Q: What chemical problem does this site on the human adapter protein SH3BGRL pose for an antibody?

A: It combines two kinds of surface. A helical stretch crowds acidic and basic side chains together, while nearby loops offer small polar residues, backbone groups and hydrophobic patches. The structures and binding outcomes discussed here are computed predictions, not measurements.

Q: The target sequence is: VIRVYIASSSGSTAIKKKQQDVLGFLEANKIGFEEKDIAANEENRKWMRENVPENSRPATGYPLPPQIFNESQYRGDYDAFFEARENNAVYAFLGLTAPPGSKEAEVQAKQQA

The starting antibody Fv is: VH: EVQLVESGAEVKKPGSSVKVSCKASGGTFSNYAISWVRQAPGQGPEWMGGIIPILGIAKYAPKFQGRVTITADDFAGTVYMELSSLRSEDTAMYYCAKDSSGWYEFDYWGKGTTVTVSS VL: QSVLTQPPSVSAAPGQKVTISCSGSSSNIGNNYVSWYQQLPGTAPKLLIYENNKRPSGIPDRFSGSKSGTSATLGITGLQTGDEANYYCGTWDSSLSAYEVFGGGTKLTVL

Predicted structure:
């Protein structure tokens, strides 16, 4: 299952938009997911900070939501999600198989030749 | 790189409140946790609470729950700590401190400001 | 009374080494990162060690940290008179409301 770590209490317009962009994409494409709210649950905040890889952490501060996992496997942050969407590679980014007949499945088929 | 400056020293009477500010000179607090830590004379530091402004999260030590409020103004780059119902035991040096690691490990401390509570 | 227990004082001669212990519980040191701070007289604390054993830029490698079980240790080698200070451990405690705790401090005297 896809798990998206979010902060429900964030006052940042940028964070709110990024969180909604990720969650909205998953809903629109009927991809199953769980929200993990780091503002409401200290264990979610601890877990997110412990499981974002060191090379994916900012040079200053700490990793900001949204953070995207497949089960316990880290997939990336908003910038990684956005880049994957721009390249028609979101299902691969999530560790999922693209739907047959989708643009992403078509791109993957061409790259396998 | 970030410098933290607390507001000036205060002398207060028991039962009153104090509000101390902490201003960042090199940036905003948007990506950092800022905490208030106090230290009474001859004692070790004591964490009062902290805020992660970009996430809208504020936490308080159980000892201060109900007496302390920490707020932030991202546009001003300022964090405030208000301590109410002051007692003589609240006489201490009050520091603001920045946490960049996400584990409440304070990599920069302000110089501190004294709050004195006396009759 | 401190949640984290440190010896009140330690001493050693210049050039020697010293260790400073910090004892806690599974709800703090056992499950969370330990940091160490140096406080010179009349100054704010300064971070020496973070994430149990990492040094910030500008901290010499004669300062080291380690953690085993519910205890942490600060090691200082090649002692200098300028190392005379109070040293505090700190960690997150998750036993009730999650919050940061500090040790009561250890005064290092360089004789």
């Amino acid at each position: 299952v896809i798990r998206v770590y979010i902060a429900s209490s964030s006052g940042s317009t940028a964070i709110k938009k990024k969180q909604q962009d990720v969650l909205g994409f998953l809903e629109a494409n009927k991809i199953g997911f769980e929200e993990k709210d780091i503002a409401a649950n200290e264990e979610n905040r601890k877990w997110m900070r412990e499981n974002v890889p060191e090379n994916s952490r900012p040079a200053t501060g700490y990793p900001l939501p949204p953070q995207i996992f497949n089960e316990s496997q880290y997939r990336g942050d908003y910038d990684a999600f956005f880049e994957a969407r721009e390249n028609n590679a979101v299902y691969a980014f999530l560790g999922l198989t693209a739907p047959p007949g989708s643009k992403e499945a078509e791109v993957q088929a061409k790259q396998q030749a | 790189e970030v410098q933290l400056v607390e507001s000036g020293a205060e002398v207060k009477k028991p039962g009153s409140s104090v509000k101390v500010s902490c201003k960042a000179s090199g940036g905003t607090f948007s990506n950092y946790a800022i905490s208030w830590v106090r230290q009474a004379p001859g004692q070790g530091p004591e964490w009062m609470g902290g805020i992660i402004p970009i996430l809208g999260i504020a936490k308080y030590a159980p000892k201060f729950q109900g007496r302390v409020t920490i707020t932030a103004d991202d546009f001003a780059g300022t964090v405030y700590m208000e301590l109410s119902s002051l007692r003589s035991e609240d006489t201490a040096m009050y520091y603001c401190a920045k946490d960049s690691s996400g584990w409440y490990e304070f990599d920069y401390w302000g110089k501190g400001t004294t709050v004195t509570v006396s009759s | 009374q401190s949640v984290l227990t440190q010896p009140p004082s330690v001493s050693a001669a210049p050039g020697q080494k010293v260790t400073i212990s910090c004892s806690g519980s599974s709800s703090n040191i056992g499950n969370n990162y330990v940091s160490w701070y140096q406080q010179l007289p009349g100054t704010a604390p300064k971070l020496l060690i973070y994430e149990n054993n990492k040094r910030p830029s500008g901290i010499p490698d004669r300062f080291s940290g380690s953690k085993s079980g519910t205890s942490a240790t600060l090691g200082i080698t090649g002692l200098q008179t300028g190392d005379e200070a109070n040293y505090y451990c700190g960690t997150w405690d998750s036993s009730l409301s999650a919050y940061e705790v500090f040790g009561g401090g250890t005064k290092l005297t360089v004789l």

Numbering runs sequentially along each chain, and residues without a VH or VL label are the target's. The first round changes VH glutamate 105 to aspartate, VL asparagine 32 to aspartate and VL glutamate 100 to tyrosine. What happens?

A: Of the old residues, only VL Asn32 reaches the target, grazing Lys46. The round is predicted to improve binding, and all three replacements are kept. VL Asp32 forms a salt bridge with Lys46, while the other two make no lasting contact. The new charge pair is a plausible cause, though its effect is not isolated.

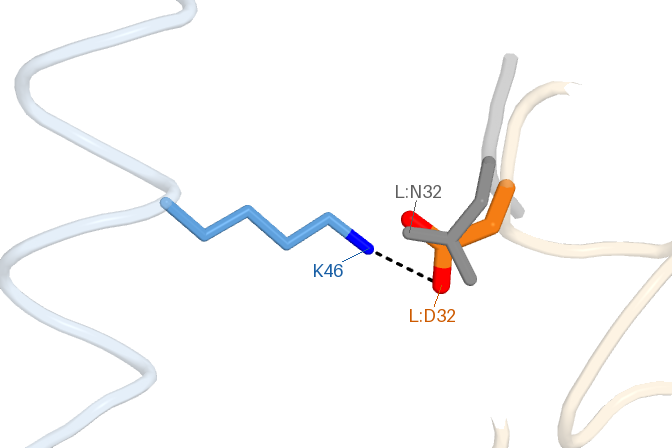
VL asparagine 32 to aspartate beside target Lys46, with the old side chain gray, the new one orange and the target residue blue. In every panel, a dashed line is a polar contact in that particular model; a bond that most other predictions lack is treated as absent in the text.

Q: What about VH glycine 50 to tryptophan with VL tyrosine 100 to valine?

A: Neither old residue has a stable contact with the target. The variant ranks far lower than the best design so far and is dropped. It cannot be placed reliably on the target, so contacts offer no explanation. Tryptophan may simply be too large for the space around a glycine.

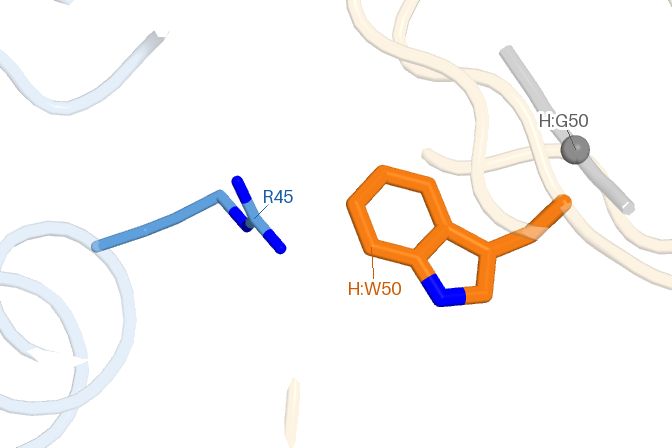
VH glycine 50 to tryptophan, with target Arg45.

Q: And VH threonine 28 to proline, again with VL tyrosine 100 to valine?

A: Neither position engages the target beforehand. The ranking is essentially unchanged, and the pair is not kept. The new residues make no contact either, and both seem tolerated.

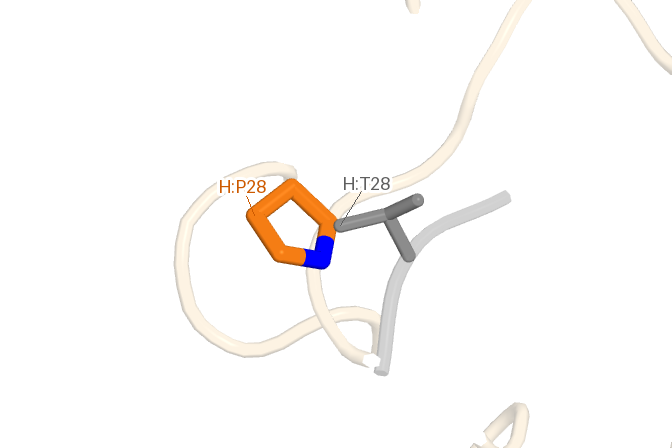
VH threonine 28 to proline, with no target residue near enough to draw.

Q: Suppose VL serine 94 to aspartate accompanies VL tyrosine 100 to valine?

A: Both start without a consistent target partner. The combination is predicted to impair binding and is discarded. VL Asp94 gains a salt bridge with Lys46, but VL Trp92 stops resting against Glu42. Since the valine appears harmless in the previous round, suspicion falls on the aspartate, which may suit the nearby target glutamates poorly.

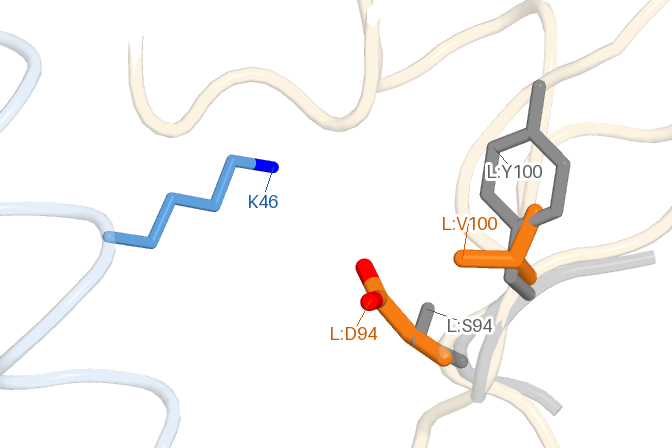
VL serine 94 to aspartate and VL tyrosine 100 to valine, with target Lys46.

Q: What comes of VH glycine 50 to isoleucine, VH aspartate 105 to glutamate and VL lysine 54 to arginine?

A: None holds a steady contact at this stage, although VL Lys54 pairs with target Glu54 in the starting design. This variant ranks higher and becomes the best design so far. The restored VH Glu105 forms a salt bridge with Arg49, and VL Arg54 forms one with target Glu54. VH Ile50 has no regular target partner. Longer charged side chains may reach their counterparts more easily, but the three effects cannot be separated.

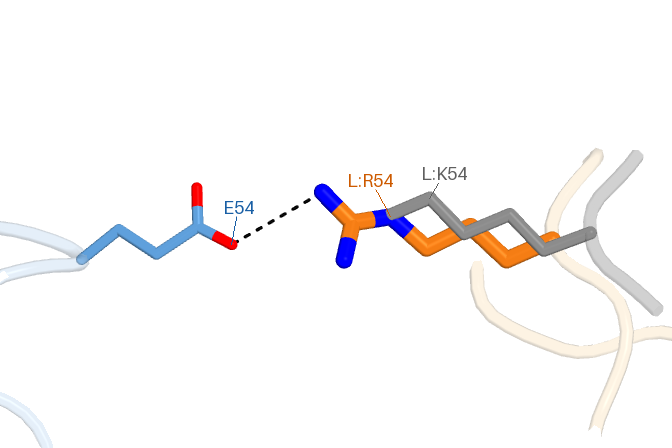
VL lysine 54 to arginine, with target Glu54.

Q: How do VL asparagine 31 to tyrosine and VL glutamate 51 to aspartate fare?

A: VL Asn31 has a backbone hydrogen bond with Lys46, and VL Glu51 a salt bridge with Arg49. Predicted binding stays about level, so neither replacement is adopted. Both interactions survive, and VL Tyr31 also hydrogen bonds to Glu43 and lies against Glu43 and Lys46. However, VH Trp103 loses contact with Glu42, which may offset those gains.

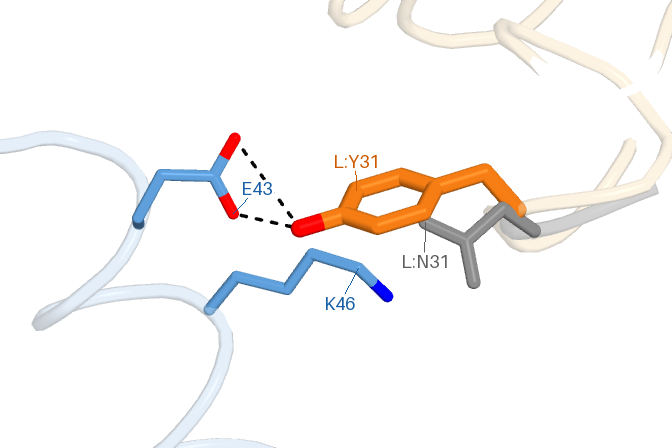
VL asparagine 31 to tyrosine, with target Glu43 and Lys46.

Q: What of VH threonine 28 to proline, VH serine 35 to histidine and VH isoleucine 52 to methionine?

A: Only VH Ile52 meets the target, at Tyr62. The set is predicted to diminish binding and is left behind. VH Met52 spans Arg45 and Tyr62, while the other two remain unengaged. Some hydrogen bonds appear elsewhere, but VH Ile54 loses its backbone bond with Gly11 and VH Leu55 leaves Ile38. The longer methionine may unsettle this loop, CDR-H2.

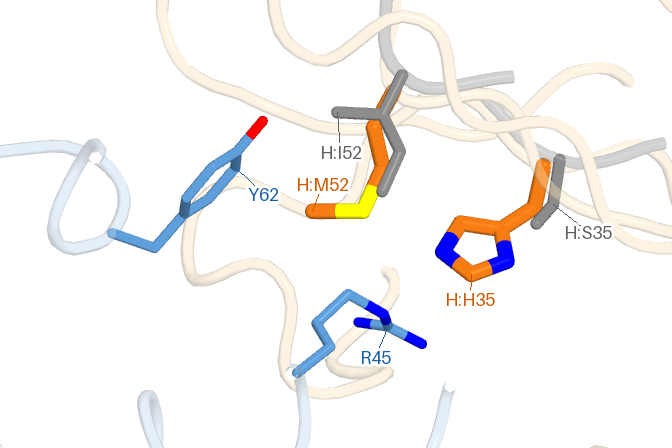
VH isoleucine 52 to methionine and VH serine 35 to histidine, with target Arg45 and Tyr62.

Q: And VH alanine 58 to threonine with VL serine 94 to arginine?

A: VH Ala58 has no persistent contact, and VL Ser94 just brushes Glu43. The variant ranks about the same and is not carried forward. VH Thr58 stays off the target, while VL Arg94 lies against Lys46, bringing two positive charges together. Repulsion may cancel the added packing, though contacts also shift elsewhere.

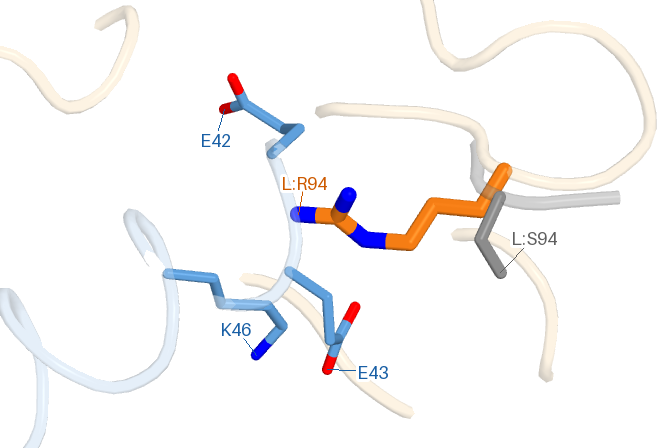
VL serine 94 to arginine, with target Glu42, Glu43 and Lys46.

Q: What follows from VH glycine 56 to phenylalanine and VH tryptophan 103 to tyrosine?

A: VH Gly56 makes a backbone hydrogen bond with Ser9, and VH Trp103 lies across Glu42, Arg45, Lys46 and Arg49. This round is predicted to impair binding severely and is rejected. No dependable bound arrangement emerges. The loop may need glycine's flexibility, or tyrosine may cover too little of the helix, and either replacement could be responsible.

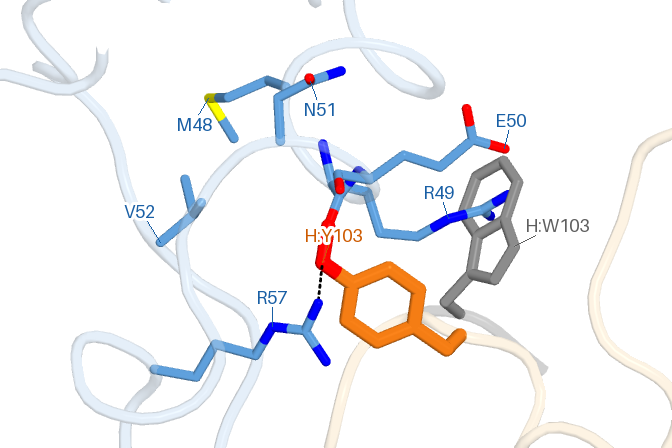
VH tryptophan 103 to tyrosine, with the old binder overlaid on the new pose and target residues including Arg49, Glu50 and Arg57.

Q: What does VL serine 94 to arginine do alone?

A: The serine again only skims Glu43. This single replacement is predicted to boost binding and joins the best design so far. VL Arg94 now forms a salt bridge with Glu43, which probably outweighs its continued closeness to Lys46. That bridge is absent when VH Thr58 is present, suggesting that the threonine masks the benefit in the earlier round.

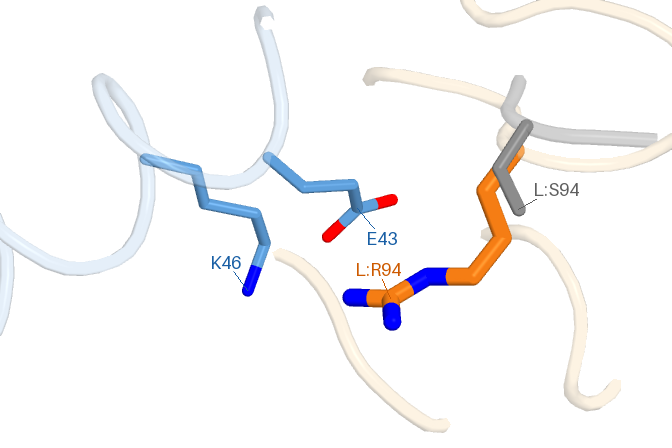
VL serine 94 to arginine, with target Glu43 and Lys46.

Q: How about VL asparagine 31 to aspartate, VL serine 35 to tyrosine and VL glutamate 51 to aspartate?

A: VL Asn31 has its backbone bond with Lys46, VL Glu51 pairs with Arg49, and VL Ser35 has no partner. The trio ranks lower and is set aside. Both interactions disappear, leaving VL Asp31 only glancing contact with Lys46 and Glu50. VL Tyr35 grazes Arg49. A new salt bridge from VL Asp32 to Arg49 apparently fails to compensate.

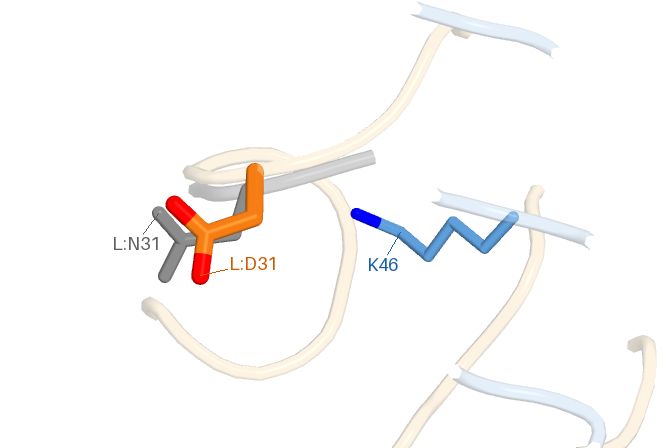
VL asparagine 31 to aspartate, with target Lys46.

Q: What about VH threonine 28 to proline and VH isoleucine 52 to methionine, now with VL serine 35 to histidine?

A: Here VH Ile52 lightly touches Arg45 and Tyr62, and the others have no firm contact. The replacements are predicted to diminish binding, and none is retained. Only the methionine engages the target, pressing on Arg45 and Tyr62, while VH Ile54 loses Ile15 and VH Leu55 again loses Ile38. Both methionine variants thus seem to trade away neighbouring hydrophobic contacts, though neither isolates the methionine.

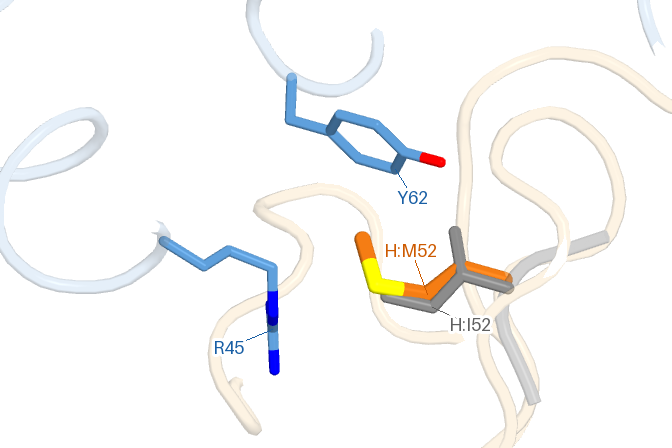
VH isoleucine 52 to methionine, with target Arg45 and Tyr62.

Q: And VH isoleucine 50 to glycine with VL glutamate 51 to aspartate?

A: VH Ile50 makes marginal contact with Arg45, and VL Glu51 bridges to Arg49. The pair ranks lower, so the best design so far stands. VL Asp51 keeps the bridge, but VH Gly50 makes no contact, and Glu42 loses its interactions with VH Trp103, VH Tyr104 and VL Trp92. The isoleucine may support these aromatic residues, although the aspartate could share the blame.

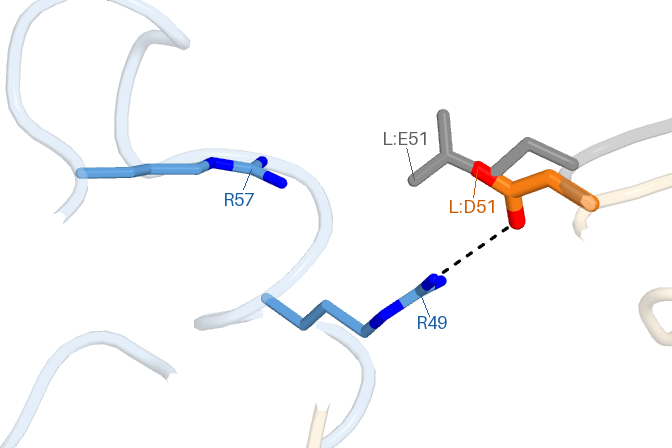
VL glutamate 51 to aspartate, with target Arg49 and Arg57.

Q: What happens with VH isoleucine 50 to tryptophan and VL arginine 94 to tryptophan?

A: The isoleucine brushes Arg45, and the arginine pairs with Glu43 near Lys46. The variant ranks far lower and is dropped, with no trustworthy model of its contacts. It gives up a charge pair, and both variants carrying VH Trp50 fare very poorly. That suggests crowding, but each also carries another replacement.

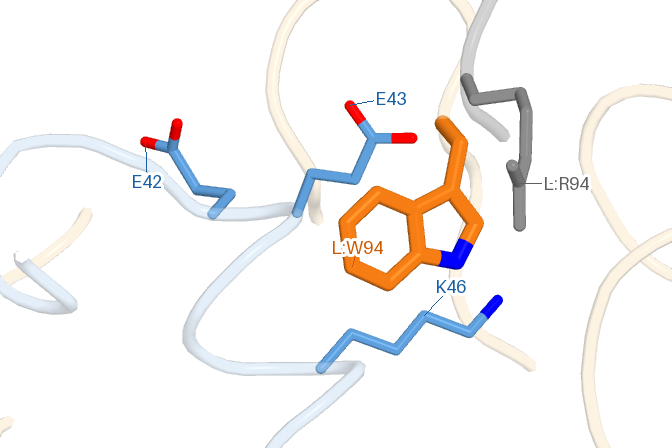
VL arginine 94 to tryptophan, with target Glu42, Glu43 and Lys46.

Q: What does VL asparagine 31 to aspartate do by itself?

A: The asparagine has its backbone hydrogen bond with Lys46. The replacement is predicted to impair binding and is not kept. The bond persists, so the contacts do not explain the result. Another negative charge beside VL Asp32, already close to target Glu50, may be unfavorable.

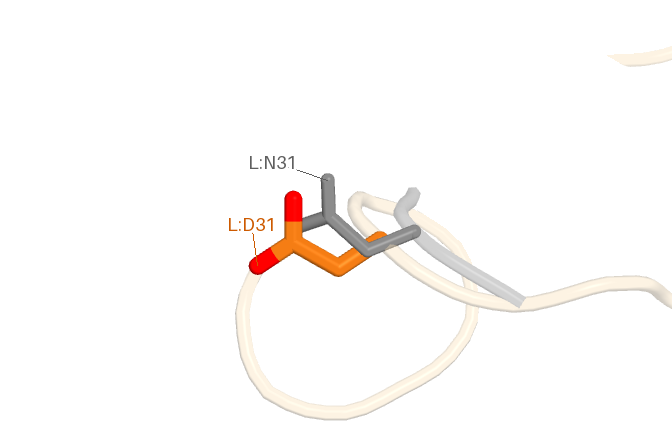
VL asparagine 31 to aspartate, with no target residue close enough to show.

Q: Which design is best overall?

A: It is this one: VH: EVQLVESGAEVKKPGSSVKVSCKASGGTFSNYAISWVRQAPGQGPEWMGIIIPILGIAKYAPKFQGRVTITADDFAGTVYMELSSLRSEDTAMYYCAKDSSGWYEFDYWGKGTTVTVSS VL: QSVLTQPPSVSAAPGQKVTISCSGSSSNIGNDYVSWYQQLPGTAPKLLIYENNRRPSGIPDRFSGSKSGTSATLGITGLQTGDEANYYCGTWDRSLSAYYVFGGGTKLTVL

It carries VH glycine 50 to isoleucine and, in VL, asparagine 32 to aspartate, lysine 54 to arginine, serine 94 to arginine and glutamate 100 to tyrosine. It ranks far higher than the start, with moderate confidence in its predicted interface.

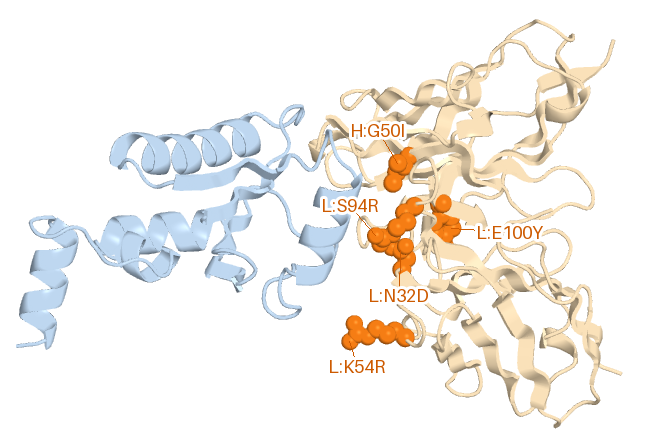
The whole final complex, with the target pale blue, the binder pale orange and side chains that differ from the start as orange spheres.

Q: What does this target want from a binder?

A: Along the helix and just beyond it, the predictions favor precisely placed opposite charges: VL Asp32 for Lys46, VH Glu105 and VL Glu51 for Arg49, VL Arg54 for Glu54, and VL Arg94 for Glu43. Only the last has its benefit shown by a single replacement. They also favor broad aromatic cover from VH Trp103 and VL Trp92, a medium hydrophobic residue at VH 50 and a neutral one at VL 31.

Around the target's loops, they favor hydrophobic VH Ile54 against Ile15 and Leu64, and VH Leu55 against Ile38, Tyr62 and Pro65, with small VH Gly56 bonding to Ser9 through the backbone.

They disfavor aspartate at VL 31 and, on evidence from combined replacements, tryptophan at VH 50, methionine at VH 52, aspartate or tryptophan at VL 94, and VH Phe56 together with VH Tyr103. An added contact appears to help little when it displaces existing packing.